Designing a minibinder against a Euthyneura UspA domain

An arginine sits one residue from the end of this target, a UspA domain-containing protein from Euthyneura, just beyond a strand whose backbone is open to pairing. A 68-residue minibinder was modelled against that edge. All the structures and outcomes here are computed predictions, untested by experiment.

Target sequence: MSTPPRKILIAMDGSKHSDYAFDWYVKYFYKDKDDVLIAYCSEHAGLLTAPFQAPASSAVSRMVREEEMDSASALSQFQKKLQNAGIKGNVIRLSGGKPGEVIVKASEEHKVDMIITGTRGLGTIRRTLMGSVSQYVVHHASCPVLVVRQ

Starting binder: MSEEEEIEKAREALEEAIKEGRRYVLFILDDDDDDDEAELYKKLVLEELKENGDDGDYDVEFFFLKEN

This is the structural model for those sequences.
Amino acid sequence: MSTPPRKILIAMDGSKHSDYAFDWYVKYFYKDKDDVLIAYCSEHAGLLTAPFQAPASSAVSRMVREEEMDSASALSQFQKKLQNAGIKGNVIRLSGGKPGEVIVKASEEHKVDMIITGTRGLGTIRRTLMGSVSQYVVHHASCPVLVVRQ
Amino acid sequence: MSEEEEIEKAREALEEAIKEGRRYVLFILDDDDDDDEAELYKKLVLEELKENGDDGDYDVEFFFLKEN
């Protein structure tokens, strides 16, 4: 019985929590022909997509440049993770809002069949429940959500 | 029940939810936590979800996975 390939969005931010979620998916949930979309959203994504601004200072310009370099490195690493796992897929960088909001929007725009996230991301200091991204995705996604807690 | 049987049940639950196009949340919990910590986490998450008014139209399930 043939079914169409599943489209899986995996939210990644470069943290070990999101890496663990990816590895868990590969080890236990991957299904042949899955089409994986790694959605990367850094903490400073809003800075890169800030609307029209007054004259940029050298500090703002430096911050934007550093964010661009960090994002390029992360995209390359995620593409390598897909390649090393032998998984068909793409990596996209999300911007234009808070990470949870842009992840849910991307899931709808790309019509994914499910979202995978870890419990915490970069910058999260609490260790008992969920980070703000996972919280938002769980409450707002209209498709199945897999949350992997390390 | 074996770990492999638990994982297979999780796969089936997720695939069923995908086919139905319904909202469904599955938590995979690392068993490095002791049983009491894992159960407390589940209780707190369920309470948080209920307080936000998301208790009517979707299932939330928890699988405790042991690494050996």
């Amino acid at each position: 019985m043939s079914t169409p390939p599943r489209k899986i969005l995996i939210a990644m931010d470069g943290s070990k929590h999101s890496d663990y979620a990816f590895d868990w998916y590969v080890k236990y949930f991957y299904k042949d022909k899955d089409d994986v979309l790694i959605a990367y959203c850094s903490e400073h994504a809003g800075l890169l997509t800030a609307p029209f601004q007054a004259p940029a200072s050298s500090a703002v310009s430096r911050m934007v440049r550093e964010e661009e370099m960090d994002s390029a490195s992360a995209l390359s690493q995620f593409q390598k993770k897909l390649q090393n796992a032998g998984i068909k897929g793409n990596v996209i960088r999300l911007s234009g809002g808070k990470p949870g909001e842009v992840i849910v929007k991307a899931s709808e725009e790309h019509k994914v069949d499910m979202i995978i996230t870890g419990t915490r991301g970069l910058g999260t200091i609490r260790r008992t429940l969920m980070g703000s991204v996972s919280q938002y995705v769980v409450h707002h996604a209209s498709c199945p959500v897999l949350v992997v807690r390390q | 029940m074996s770990e492999e049987e638990e994982i297979e049940k999780a796969r089936e639950a997720l695939e069923e939810a995908i086919k139905e196009g319904r909202r469904y949340v599955l938590f995979i919990l690392d068993d490095d936590d002791d049983d009491d910590e894992a159960e407390l986490y589940k209780k707190l998450v369920l309470e948080e979800l209920k307080e936000n008014g998301d208790d009517g139209d979707y299932d939330v399930e928890f699988f405790f996975l042991k690494e050996n």

The binder's first strand paired with target V145, V147 and that arginine, R149. Its first helix lay against target Y28, F29 and M114, and its second against target L129, V138 and H139. Each design mutated the incumbent, the best binder so far, and was compared with it.

Design 1. V25F and D33W had a negative predicted effect. On the binder's pairing strand, F25 added target V145 to its contact with V138. In the following loop, W33 rested against target R149 but gave up the aspartate's salt bridge, which may have cost more than the added bulk returned.

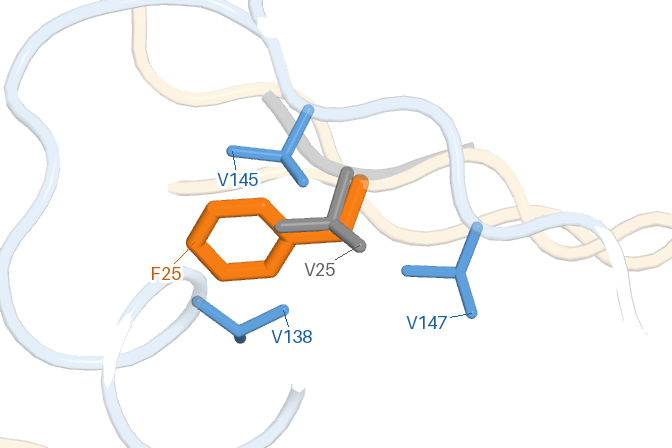
V25F near target V138, V145 and V147, with the old side chain gray, the new one orange and target residues blue. The close-ups each come from a single predicted structure, whose polar contacts are dashed; only those that persist from model to model count as bonds in the text.

Design 2. For A17S and D54E, the prediction was negative. The serine, in the first helix, still met target P144, and the loop glutamate reached target H139. A hydroxyl may suit the nonpolar proline less well than alanine does, though binder E15 also lost its salt bridge to target R6.

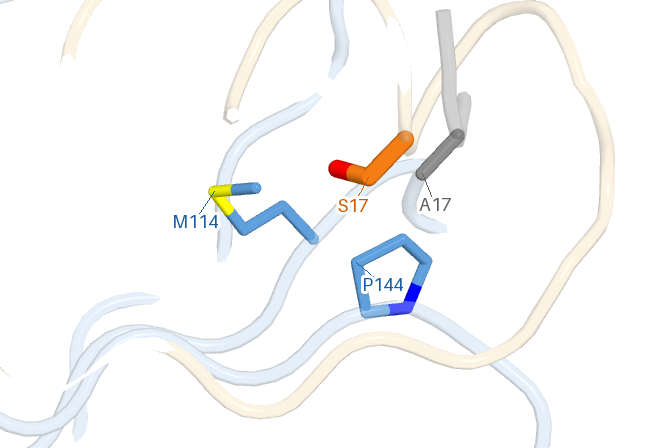
A17S beside target M114 and P144.

Design 3. R11K with L26A gave a positive predicted effect and became the incumbent. In the first helix, K11 kept the hydrogen bond to target Y28's backbone and added side-chain packing against that residue. A26 stopped touching target L146 but retained its backbone bonds to V145 and V147. A smaller side chain may let the strands settle together, though neither mutation was tried alone.

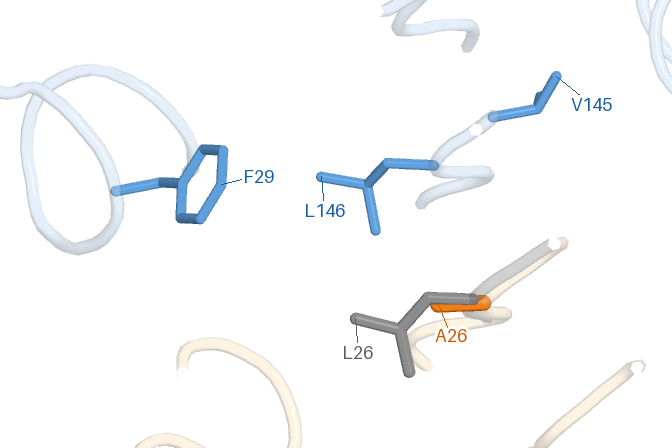
L26A with target F29, V145 and L146.

Design 4. L14V and Y24H came out negative in the prediction. The shorter valine, in the first helix, still touched target F29 and M114 but no longer reached L146, perhaps leaving a hydrophobic gap. Binder H24 preserved the strand's backbone bond to target V145.

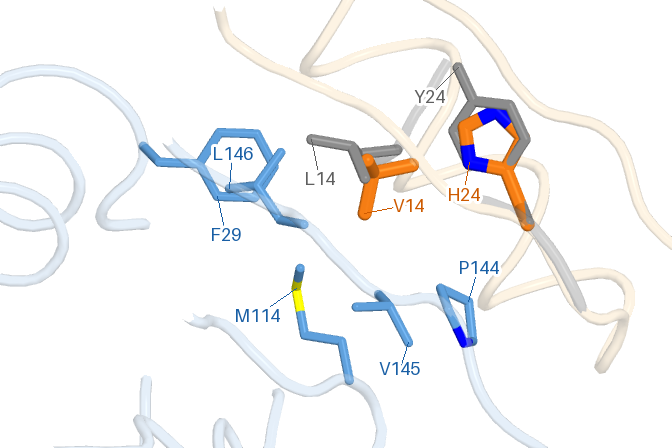
L14V and Y24H among target F29, M114, P144, V145 and L146.

Design 5. D31S and D54G were predicted to be about neutral, so the incumbent stayed. Loop residue S31 replaced a salt bridge to target R149 with a hydrogen bond and lost contact with Q150, while G54 grazed target H139. New hydrogen bonds from binder E48 and Y58 may have offset the losses.

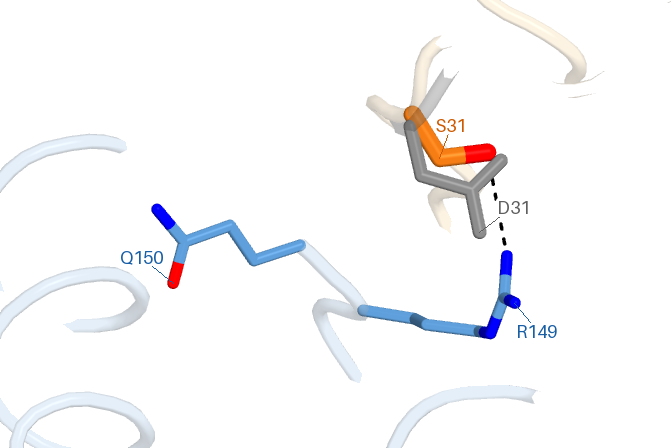
D31S next to target R149 and Q150.

Design 6. L14M, D30V and D54G made no appreciable predicted difference and were not kept. Methionine preserved the leucine's contacts and added target P144. At the end of the binder's strand, V30 still lay against target Y20 but could not hydrogen-bond to it. G54 again only brushed target H139.

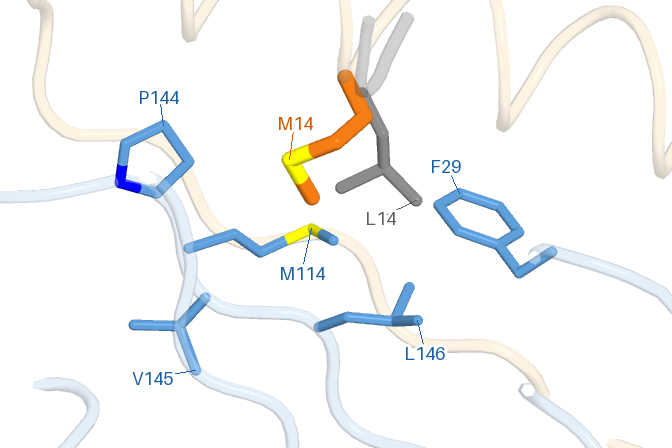
L14M surrounded by target F29, M114, P144, V145 and L146.

Design 7. The predicted effect of V25K, A26L and L49I was negative. K25 hydrogen-bonded to the backbone of target V138 and A141, L26 regained target L146, and I49, in the second helix, lost target M130. The new contacts may not have paid for a charge in greasy surroundings or renewed bulk at position 26.

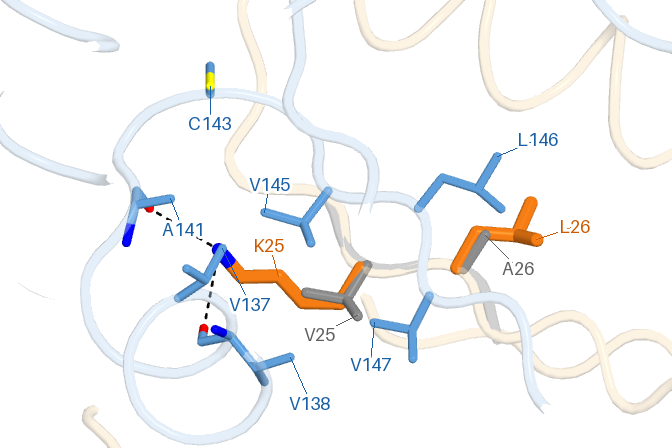
V25K and A26L with target V137, V138, A141, C143, V145, L146 and V147.

Design 8. With E3R, D30V and D54P the predicted effect was positive, making this the incumbent. R3, like the glutamate, scarcely met target Y28. V30 kept its packing on target Y20 and its backbone bond to R149, losing the hydrogen bond to Y20. P54 settled against target H139, which gained hydrogen bonds from binder E48 and N52's backbone. Proline may have steadied the loop and valine suits a strand, but D30V had also appeared in a neutral design, so the credit is uncertain.

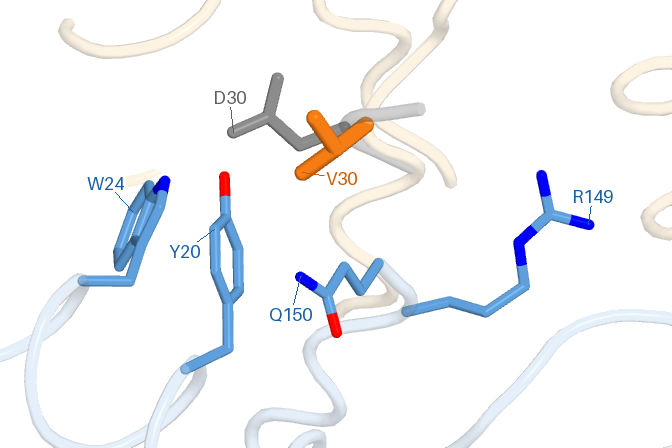
D30V near target Y20, W24, R149 and Q150.

Design 9. I18K and Y41M produced a negative predicted effect. In the first helix, K18 made a salt bridge to target D113 but abandoned F29, M114 and P144. In the second, M41 lost target L122 and the tyrosine's hydrogen bond to the L129 backbone. One new charge pair apparently could not replace so much packing.

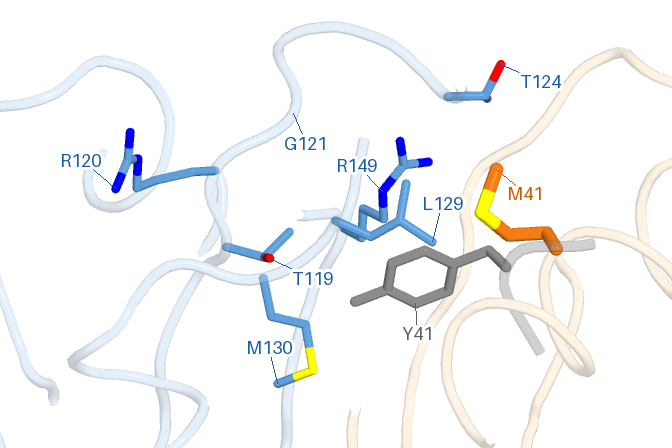
Y41M with target T119, R120, G121, T124, L129, M130 and R149.

Design 10. A26T plus F27L was negative in the model. T26 no longer held the backbone bonds to target V145 and V147, while L27 lost target M130 and hardly reached V147. A branched residue followed by a smaller hydrophobe seems to have loosened the middle of the paired strand.

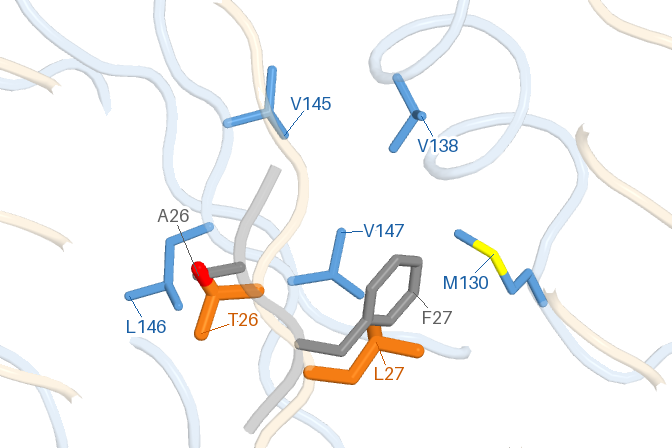
A26T and F27L facing target M130, V138, V145, L146 and V147.

Design 11. I28Y and Y41W had a strongly negative predicted effect, and the binder could not be placed reliably. Binder I28 had fitted against target W24, L146 and V148, and binder Y41 against target L122, L129 and R149. Larger rings may have crowded either site, but there were no dependable contacts to check.

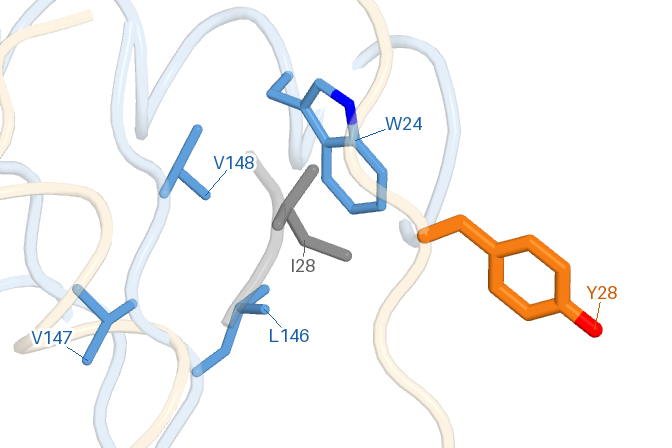
I28Y laid onto the earlier design's pose, with target W24, L146, V147 and V148.

Design 12. For R3L, A26I and V30D, the predicted effect was sharply negative. L3 made no lasting contact, I26 reached target L146, and D30 recovered the hydrogen bond to target Y20. Those gains don't explain the result, but binder I7, K11 and I18 all lost contacts, perhaps because bulk at 26 displaced the first helix.

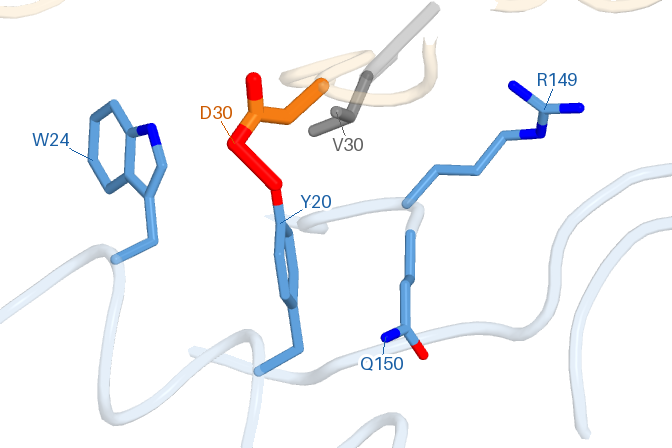
V30D beside target Y20, W24, R149 and Q150.

Design 13. R22Q, I28F and E48A were strongly negative in the prediction. Loop residue Q22, like the arginine, only skimmed the target. Binder F28 kept the strand pairing and target L146, but traded target W24 and V148 for F29, suggesting the ring fitted differently. A48 lost the hydrogen bond to target H139 and most of its contact with L129.

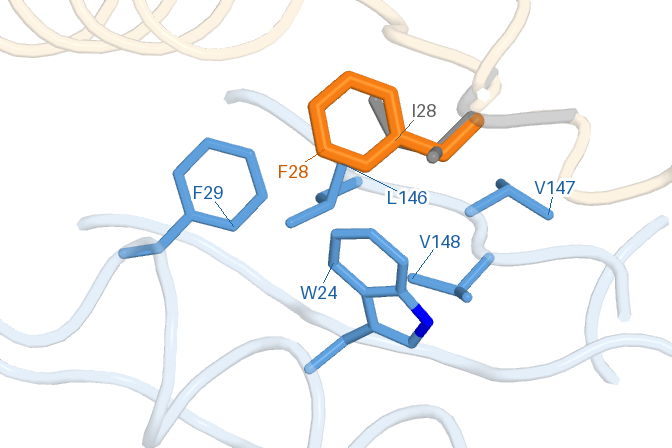
I28F among target W24, F29, L146, V147 and V148.

Design 14. A large negative predicted effect followed F27R, A38S and L44A. R27 kept target V147 but lost M130, bringing a charge to a nonpolar patch. In the second helix, A44 let go of target L129, while position 38 stayed out of steady contact. Stripping hydrophobic cover from these neighbouring target residues was a likely cost.

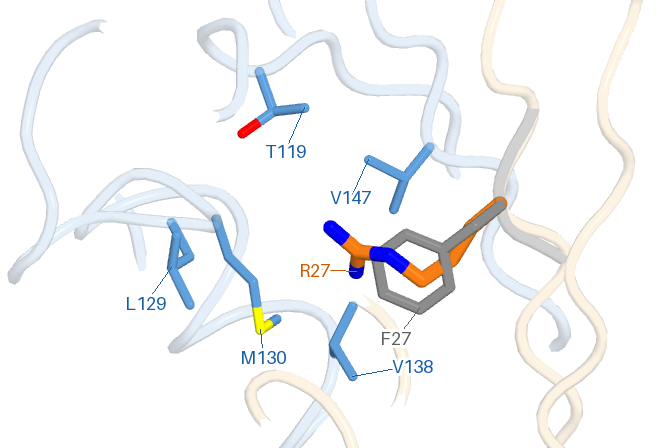
F27R with target T119, L129, M130, V138 and V147.

Design 15. F27I with I28R was also predicted to be strongly negative. I27 fell short of target M130. Binder R28 hydrogen-bonded to target Y20 and still touched W24 and V148, but left L146, as did binder L14. Polar gains, including a salt bridge from binder D33 to target R149, seemingly could not make up for the lost hydrophobic fit.

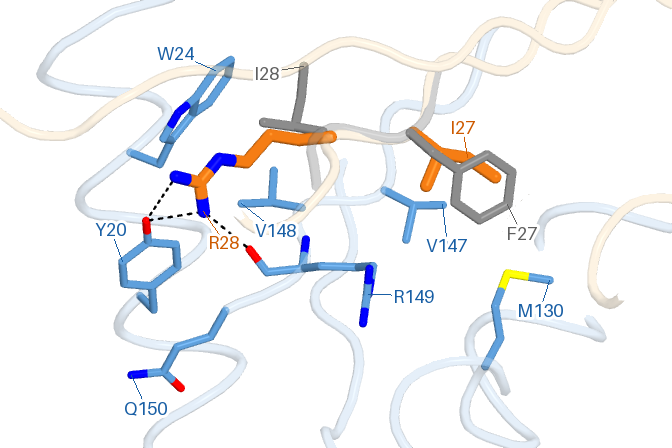
I28R and F27I near target Y20, W24, M130, V147, V148, R149 and Q150.

Design 16. A26E and E48S drew a heavily negative prediction, with no trustworthy placement of the binder. The glutamate would put a long, charged side chain near target L146, and serine might be too short to reach target H139 as E48 had. Both explanations rest on the incumbent's structure.

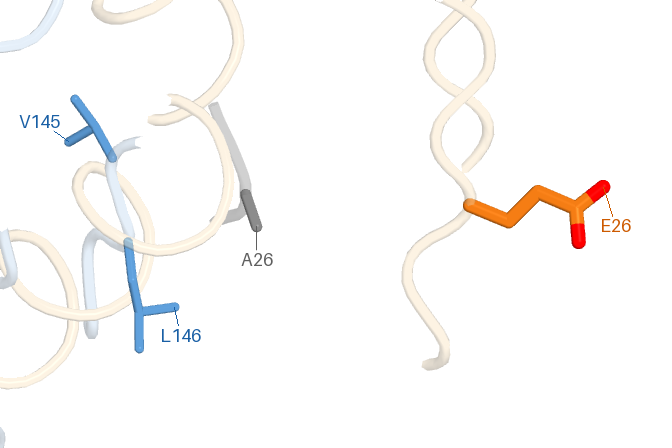
A26E laid onto the earlier design's pose, beside target V145 and L146.

Design 17. E47K, K50E and Y58F left the prediction essentially level, and the incumbent stood. Positions 47 and 50, in the second helix, had no sustained target contact with either charge, which probably explains the tolerance. Loop residue F58 just grazed target V138, while binder L49 lost its contact there.

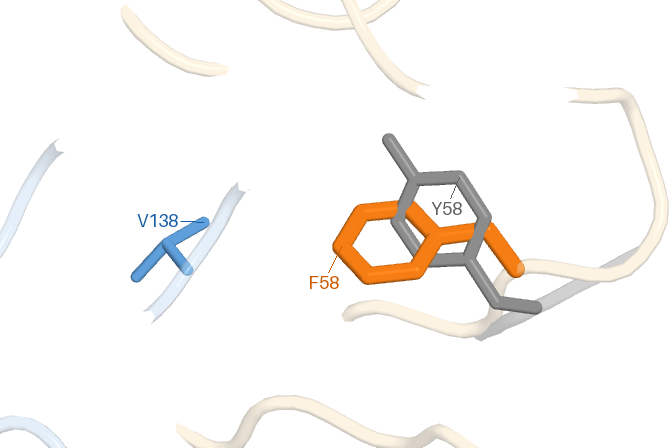
Y58F near target V138.

The best binder overall was design 8, carrying E3R, R11K, L26A, D30V and D54P. It was predicted to be far better than the start, with a confidently modelled interface.

Final binder: MSREEEIEKAKEALEEAIKEGRRYVAFILVDDDDDDEAELYKKLVLEELKENGPDGDYDVEFFFLKEN

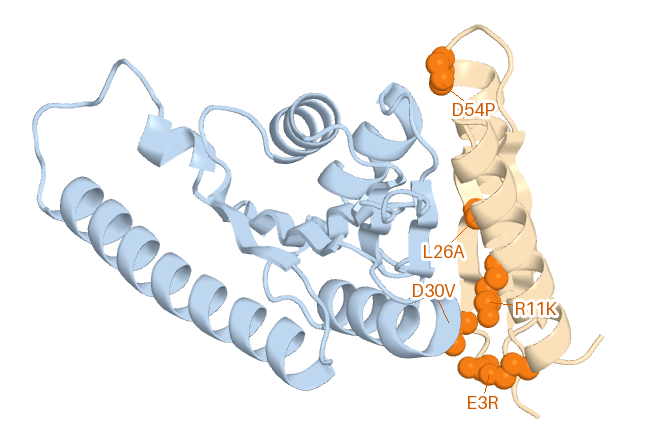
The final complex, with the target pale blue, the binder pale orange and side chains that differ from the start as orange spheres.

Although mutations always came in groups, the predictions favor a consistent picture: a binder strand, positions 24 to 30, paired with target V145, V147 and R149. Along it they favor valine at 25, a small alanine at 26, phenylalanine at 27 to reach target M130, and isoleucine at 28 against target W24, L146 and V148. Valine at 30, on target Y20, has weaker support.

On one flank, the predictions favor leucine or methionine at binder 14 and isoleucine at 18 over the hydrophobic patch around target F29, with K11 bonding to target Y28's backbone. On the other, they favor binder Y41 and L44 on target L129, and binder E48 and P54 at target H139. They argue against enlarging binder position 26, putting rings at 28, or placing charges at 18 or 25 to 28, even when doing so adds a hydrogen bond or salt bridge.